User: What surface does this antibody Fv cover on its target, a DUF465 domain-containing protein from Bradyrhizobium?

Target: MSSKIEQTASEIADIRLLVQRLRRVEAWRRKRFERAIQELDREKTVLDRSKVIRIAQLYTAVSVRRKAIEAGVVKP

Starting Fv: VH: EVQLQQSGAELVKPGASVKLSCKASGYTFTDYRMHWVKQRPGRGLEWIGRIYPGDGYTKYNEKFKSKATLTVDKPSSTAYMQLSSLTSEDSAVYYCARFNLPNLFAIDYWGQGTTLTVSS VL: QAVVTQESALTTSPGETVTLTCRSSTGAVAEGYLANWVQEKPDHLFTGLIGGTSDRLPGVPARFSGSLIGNKAALTITGAQTEDEAIYFCALFYSSVWVFGGGTKLTVL

Backbone model:
Amino acid sequence: MSSKIEQTASEIADIRLLVQRLRRVEAWRRKRFERAIQELDREKTVLDRSKVIRIAQLYTAVSVRRKAIEAGVVKP
Amino acid sequence: EVQLQQSGAELVKPGASVKLSCKASGYTFTDYRMHWVKQRPGRGLEWIGRIYPGDGYTKYNEKFKSKATLTVDKPSSTAYMQLSSLTSEDSAVYYCARFNLPNLFAIDYWGQGTTLTVSS
Amino acid sequence: QAVVTQESALTTSPGETVTLTCRSSTGAVAEGYLANWVQEKPDHLFTGLIGGTSDRLPGVPARFSGSLIGNKAALTITGAQTEDEAIYFCALFYSSVWVFGGGTKLTVL
Repeated sequence: MSSKIEQTASEIADIRLLVQRLRRVEAWRRKRFERAIQELDREKTVLDRSKVIRIAQLYTAVSVRRKAIEAGVVKP
Repeated sequence: EVQLQQSGAELVKPGASVKLSCKASGYTFTDYRMHWVKQRPGRGLEWIGRIYPGDGYTKYNEKFKSKATLTVDKPSSTAYMQLSSLTSEDSAVYYCARFNLPNLFAIDYWGQGTTLTVSS
Repeated sequence: QAVVTQESALTTSPGETVTLTCRSSTGAVAEGYLANWVQEKPDHLFTGLIGGTSDRLPGVPARFSGSLIGNKAALTITGAQTEDEAIYFCALFYSSVWVFGGGTKLTVL
């Protein structure tokens, strides 16, 4: 097996591990965002719009980065 | 398949009350908020309010707070909206719509609408 | 009291890309406004398209996409088709209440 094929396989495996880690962070941030919206909808918390916007931004940022890496648009 | 089946058209006199229904099927009724929306020609859509069938918690658009009352019957998977002290301004098509907060942050399914006509 | 503003009408042609916008009177639209896009076709047929700003609902064609552009929520139809002729409403979440825009009538000629 050529060393070029091994390097490509190693790069693919590294990308898969990064995407897996990003999907875990994405899932945690999505749950936080869902809970924030549910709490705001219930008027059960002192959360305000600016705090909910920041929570949404954190989720969106990891989601966009994960999708870009999966599509090959951005390097790890 | 998710379906929201609304009650039939209503013709009522000013000052009366009416109770519109929305029967849900194809999903766990108590897991999703049900929203109510008013449509008049040329005036777009107005959000009336929503109810969480799991515990009956409601939130209303302030404009409709004294007009509309949202309730549910869990055993029949049916949401209700009562409109009181009817005037010609209440003549509209009324929709129930499911909000999928758990998964999509989306108004994903709509009922077919109930036409209410308030006429002297 | 928030007002949500949309173009009243837009015209496009089959195969063209068209973008509908959704503006909030309170300022820039952000992800926390949960921008929704809903399609109305004749006989009061409402179909959800987009939720949470950019999440396409199951069964919605890939030509529909949601985003934030220039402080507005946007619905982009890439390669419009004749069946896309409809009225499109956006809705924004203001903490615990929703506000709909006036709707955009899209004509595809």

Advisor: It covers a mostly helical surface, with hydrophobic F33, I37 and I53 among charged R30, D41, R42, E43 and R49. All structures and binding effects here are computed, not measured. Numbering is sequential along each chain; antibody residues are marked heavy or light, and the rest are the target's. The starting Fv is the first reference.

User: What does heavy F105A with light S95G do?

Advisor: Heavy F105 packs against R30, F33, E34 and I37; light S95 grazes L40, D41 and R49. The pair is predicted to be deleterious. No reliable pose emerges, so lost aromatic packing is only a possible cause.

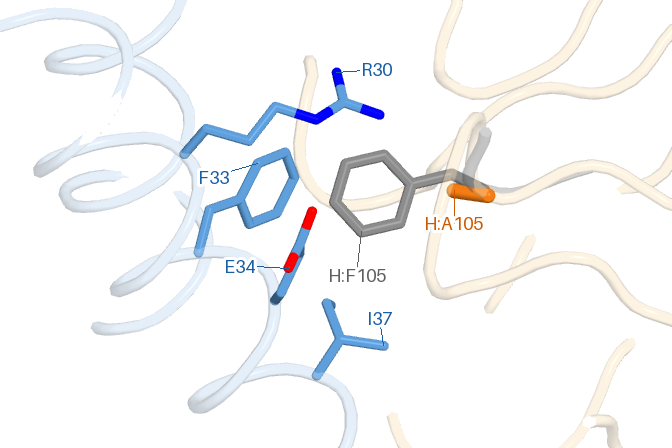
Heavy F105A, overlaid on the reference pose, near R30, F33, E34 and I37, with old side chains gray, new ones orange and target residues blue. Here and below, any dashes link polar atoms that lie close in one sampled model; the text follows the consensus of the predictions, so the two can differ.

User: And heavy Y52G/D55N?

Advisor: Heavy Y52 brushes R42, with which heavy D55 forms a salt bridge. The prediction is deleterious, with an uncertain pose. Removing the countercharge to R42 may contribute.

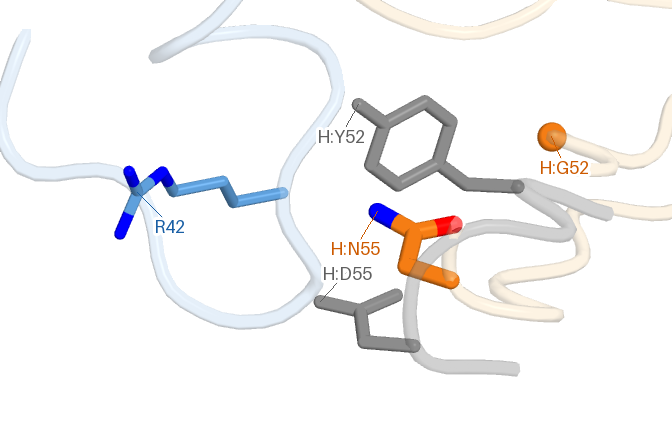
Heavy Y52G/D55N beside R42.

User: What about light G32F/F93W?

Advisor: Light G32 skims F33, I37, R49 and A56, while light F93 rests on I37. This variant is predicted to be beneficial and becomes the reference. Light F32 meets I53, and light W93 spans I37, L40 and D41. Larger rings probably cover more hydrophobic surface, although light A30 and light E31 lose contacts.

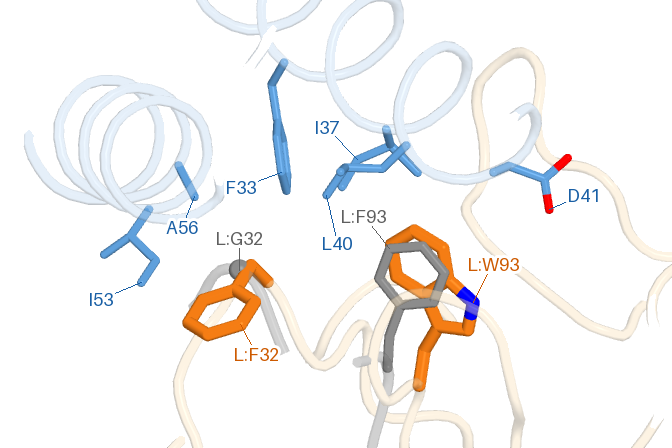
Light G32F/F93W near I37, L40, D41 and I53.

User: Heavy Y57H with light E31T?

Advisor: Heavy Y57 now only grazes R42 and E43; light E31 lies against F33. The predicted effect is beneficial, and both carry forward. Heavy H57 packs against R42, while light T31 keeps F33 and hydrogen-bonds to T60. Shorter polar side chains may fit these edges better.

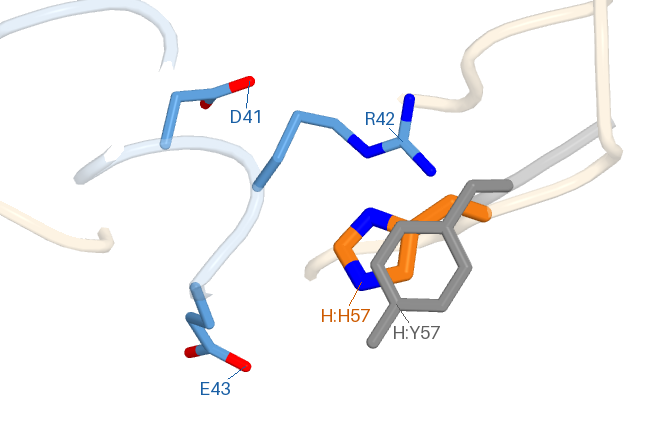
Heavy Y57H near D41, R42 and E43.

User: How does heavy L101M/L104Q/F105S with light F32Y fare?

Advisor: Heavy L101 contacts Q38 and D41, heavy L104 brushes R30, and heavy F105 covers R30, F33, E34 and I37. Light F32 touches I37, L40, R49, V52 and I53. The set is predicted to be neutral, so the reference stands. Heavy S105 keeps little contact, but heavy M101 and heavy P102 take up I37, perhaps compensating. Light Y32 shifts to F33, I53 and A56.

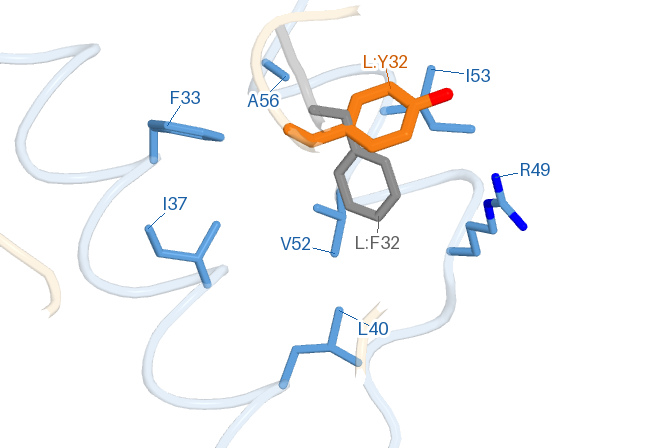
Light F32Y near F33, I53 and A56.

User: Light S95P alone?

Advisor: The serine hydrogen-bonds to R49. Proline is predicted to be beneficial and joins the reference. It packs against L40 and R49; nonpolar contact and a stiffer loop plausibly outweigh the lost bond.

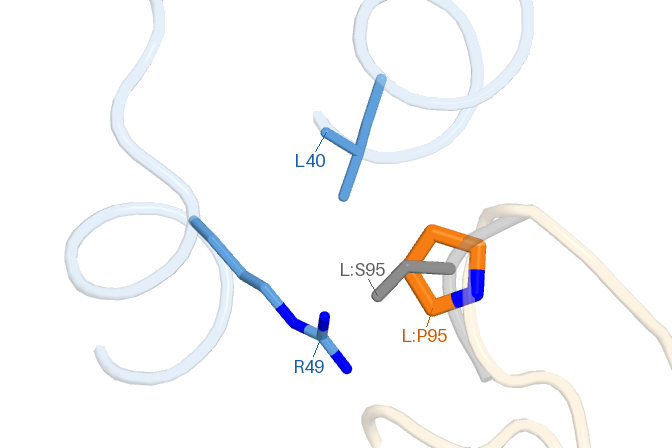
Light S95P beside L40 and R49.

User: Heavy P102A with light L34A?

Advisor: Heavy P102 skims E34 and Q38, and light L34 sits on I37. Together these mutations are predicted to be deleterious. Light A34 loses steady contact, and heavy N103 and heavy F105 lose their hold on R30. Reduced packing or a looser loop could be responsible.

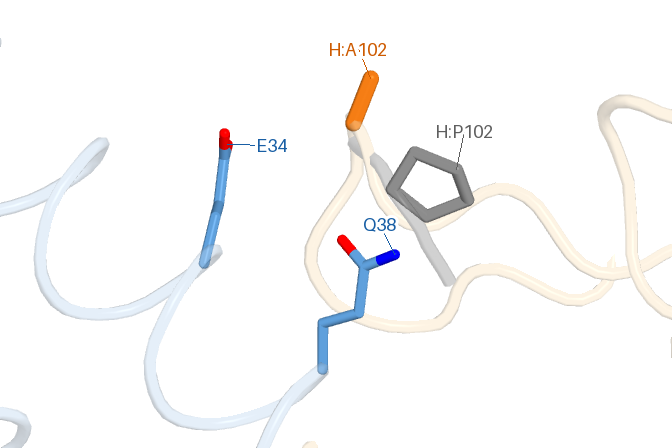
Heavy P102A near E34 and Q38.

User: Light V97T?

Advisor: The valine has no stable target contact. The prediction is neutral and the reference stays, probably because threonine makes none either.

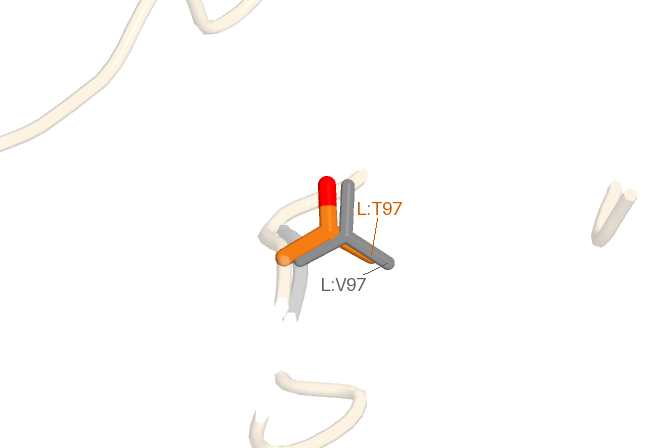
Light V97T, with no target residue close enough to draw.

User: What about heavy G54N/F99L/N100S/N103Y?

Advisor: Only heavy N103 engages the target, hydrogen-bonding to R30 through its backbone. The combination is predicted to be beneficial and becomes the reference. Heavy N54 grazes R42 and heavy Y103 grazes R30. Heavy P102 takes over the backbone bond, and heavy L104 replaces heavy F105 against R30 and F33. A rearranged loop may explain the gain, which no single mutation can claim.

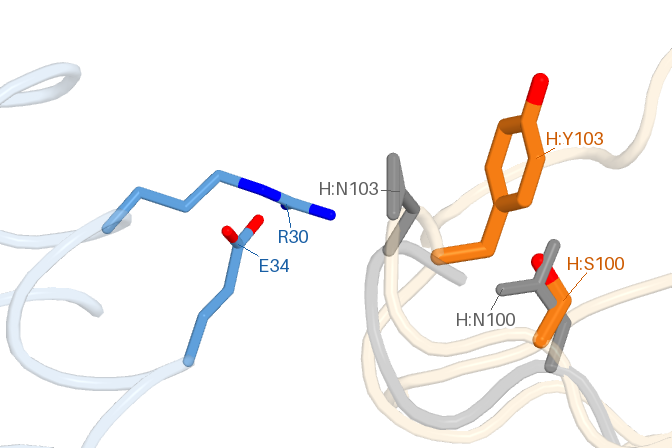
Heavy N100S/N103Y near R30 and E34.

User: Heavy L101A/L104F/F105V with light L34V?

Advisor: Heavy L101 contacts E34 and I37; heavy L104, R30 and F33; heavy F105, I37 and D41; and light L34, F33 and I37. A deleterious effect is predicted. Heavy V105 keeps I37, but heavy A101 disengages, heavy F104 and light V34 make only glancing contact, and heavy P102 loses its bond to R30. The hydrophobic fit probably loosens.

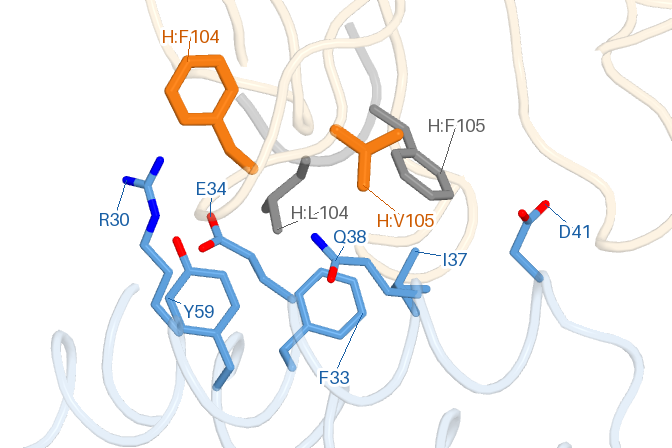
Heavy L104F/F105V near R30, F33, E34, I37 and D41.

User: Heavy Y103Q with light F32I?

Advisor: Heavy Y103 brushes R30, while light F32 covers L40, R49, V52 and I53. The pair is predicted to be deleterious. Heavy Q103 gains a backbone hydrogen bond to R30, but light I32 retains only V52 and I53, and heavy L101 leaves I37. Isoleucine may lack the ring's reach.

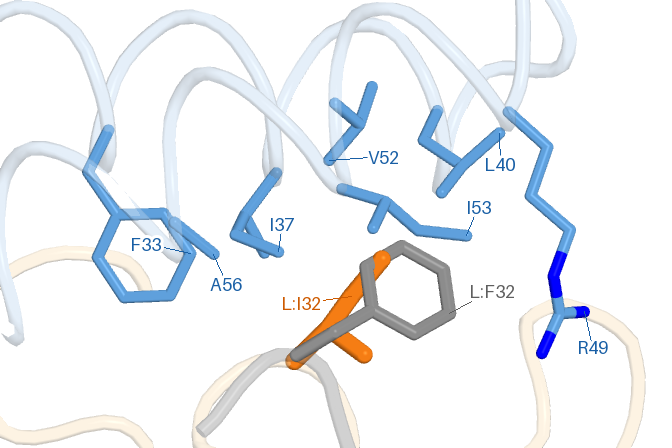
Light F32I near L40, R49, V52 and I53.

User: Heavy D31S with light V97T?

Advisor: Neither original residue touches the target steadily. The variant comes out neutral in the prediction and is not kept. Both replacements likewise stay clear of the target.

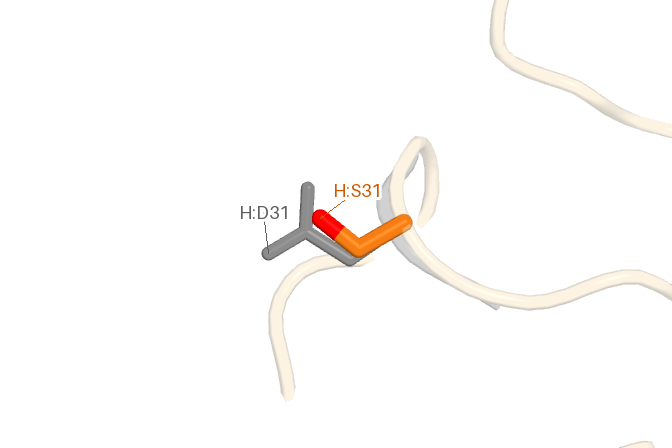
Heavy D31S, with no target residue within drawing range.

User: Heavy R50Q/L101I?

Advisor: Heavy R50 forms a salt bridge with D41 and hydrogen-bonds to its backbone; heavy L101 lies against E34 and I37. The predicted result is neutral, leaving the reference unchanged. Heavy Q50 still hydrogen-bonds to D41, and heavy I101 moves to Q38. Other nearby positive charges may cushion the lost bridge.

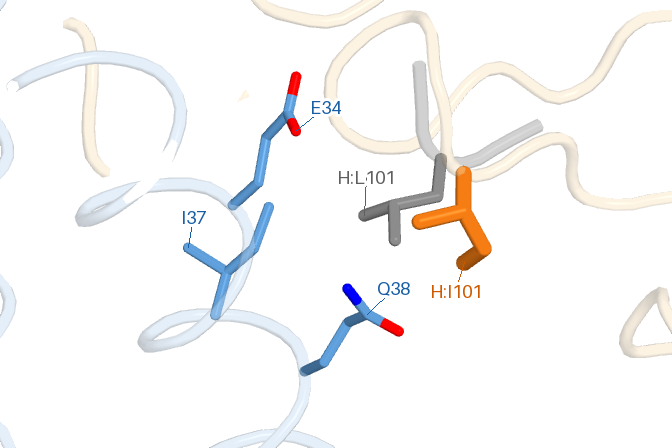
Heavy L101I near E34, I37 and Q38.

User: Light A30L/V97T?

Advisor: Neither position has a lasting target contact. These mutations are predicted to be neutral and are dropped. Light L30 grazes I53 and light T31 gains A56, apparently too little to matter.

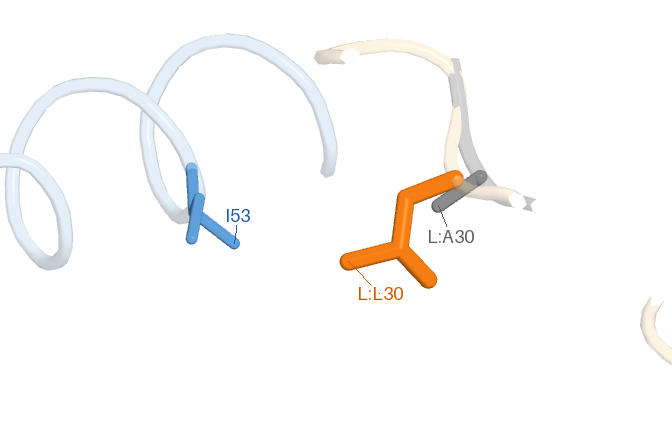
Light A30L beside I53.

User: And light A30L by itself?

Advisor: The alanine sits clear of the target. Alone, the mutation is also predicted to be neutral, so the reference holds. Leucine merely skims I53, suggesting a peripheral position.

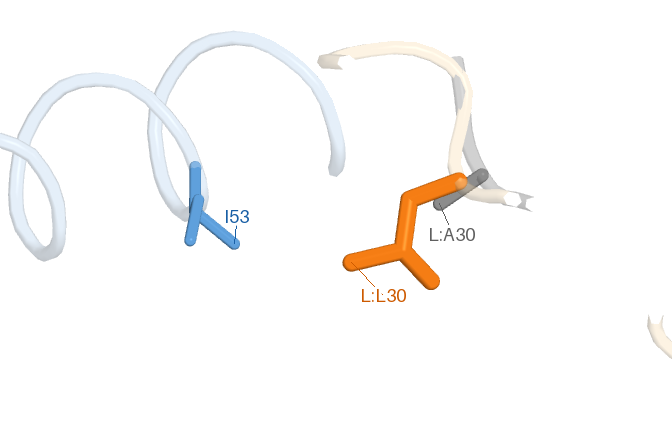
Light A30L, as a single mutation, near I53.

User: Heavy H57Y/L99I/F105L with light F32R?

Advisor: Heavy H57 rests on R42, heavy L99 has no steady contact, and heavy F105 meets I37 and D41. Light F32 covers L40, R49, V52 and I53. This set is predicted to be strongly deleterious. Heavy Y57 shifts to D41 and heavy L105 to F33 and I37. Light R32 abandons the hydrophobic residues and lies against positive R49. Repulsion and lost packing are likely contributors, though no variant isolates them.

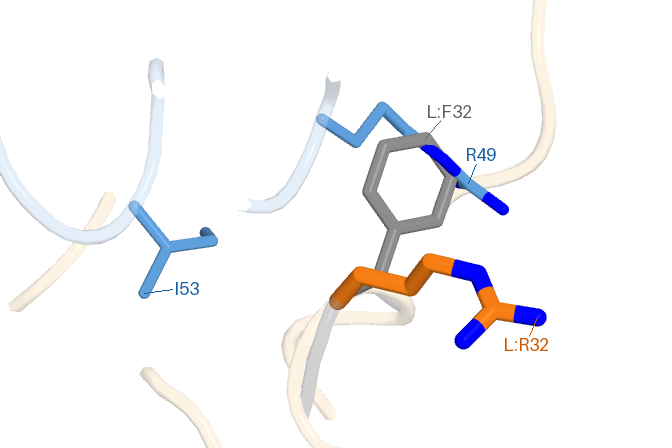
Light F32R near R49 and I53, with the reference overlaid on the new pose.

User: Which design comes out best overall?

Advisor: The one carrying heavy G54N/Y57H/F99L/N100S/N103Y and light E31T/G32F/F93W/S95P. It is predicted to be far better than the start, with a confidently modelled interface.

Final Fv: VH: EVQLQQSGAELVKPGASVKLSCKASGYTFTDYRMHWVKQRPGRGLEWIGRIYPNDGHTKYNEKFKSKATLTVDKPSSTAYMQLSSLTSEDSAVYYCARLSLPYLFAIDYWGQGTTLTVSS VL: QAVVTQESALTTSPGETVTLTCRSSTGAVATFYLANWVQEKPDHLFTGLIGGTSDRLPGVPARFSGSLIGNKAALTITGAQTEDEAIYFCALWYPSVWVFGGGTKLTVL

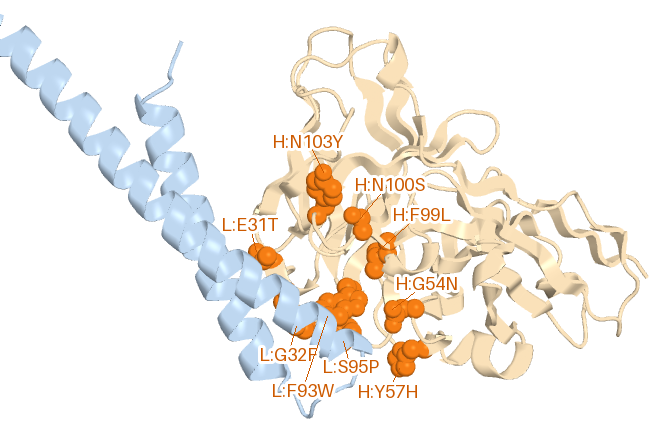
The final complex, with the target pale blue, the binder pale orange and mutated side chains as orange spheres.

User: What does this target want from a binder?

Advisor: The predictions favor broad hydrophobic coverage of F33, I37, L40, V52 and I53: aromatic rings at light 32 and 93, leucine at light 34, proline at light 95, and sizeable nonpolar side chains at heavy 101, 104 and 105, although one rearranged variant tolerates polar replacements at the latter two.

Around that patch they favor complementary polar groups. Heavy R33, R50 and K59 pair with D41, heavy K59 also with E43, heavy D55 with R42, and light D55 with R30. Heavy Y52 and H57 pack against R42, light T31 hydrogen-bonds to T60, and the heavy P102 backbone to R30.

Judging from combined mutations, avoid positive charge at light 32, stripping away the partners of R42, and shrinking the side chains around I37 without replacing their contacts. The mutations at light 30, light 97 and heavy 31 offer no predicted gain.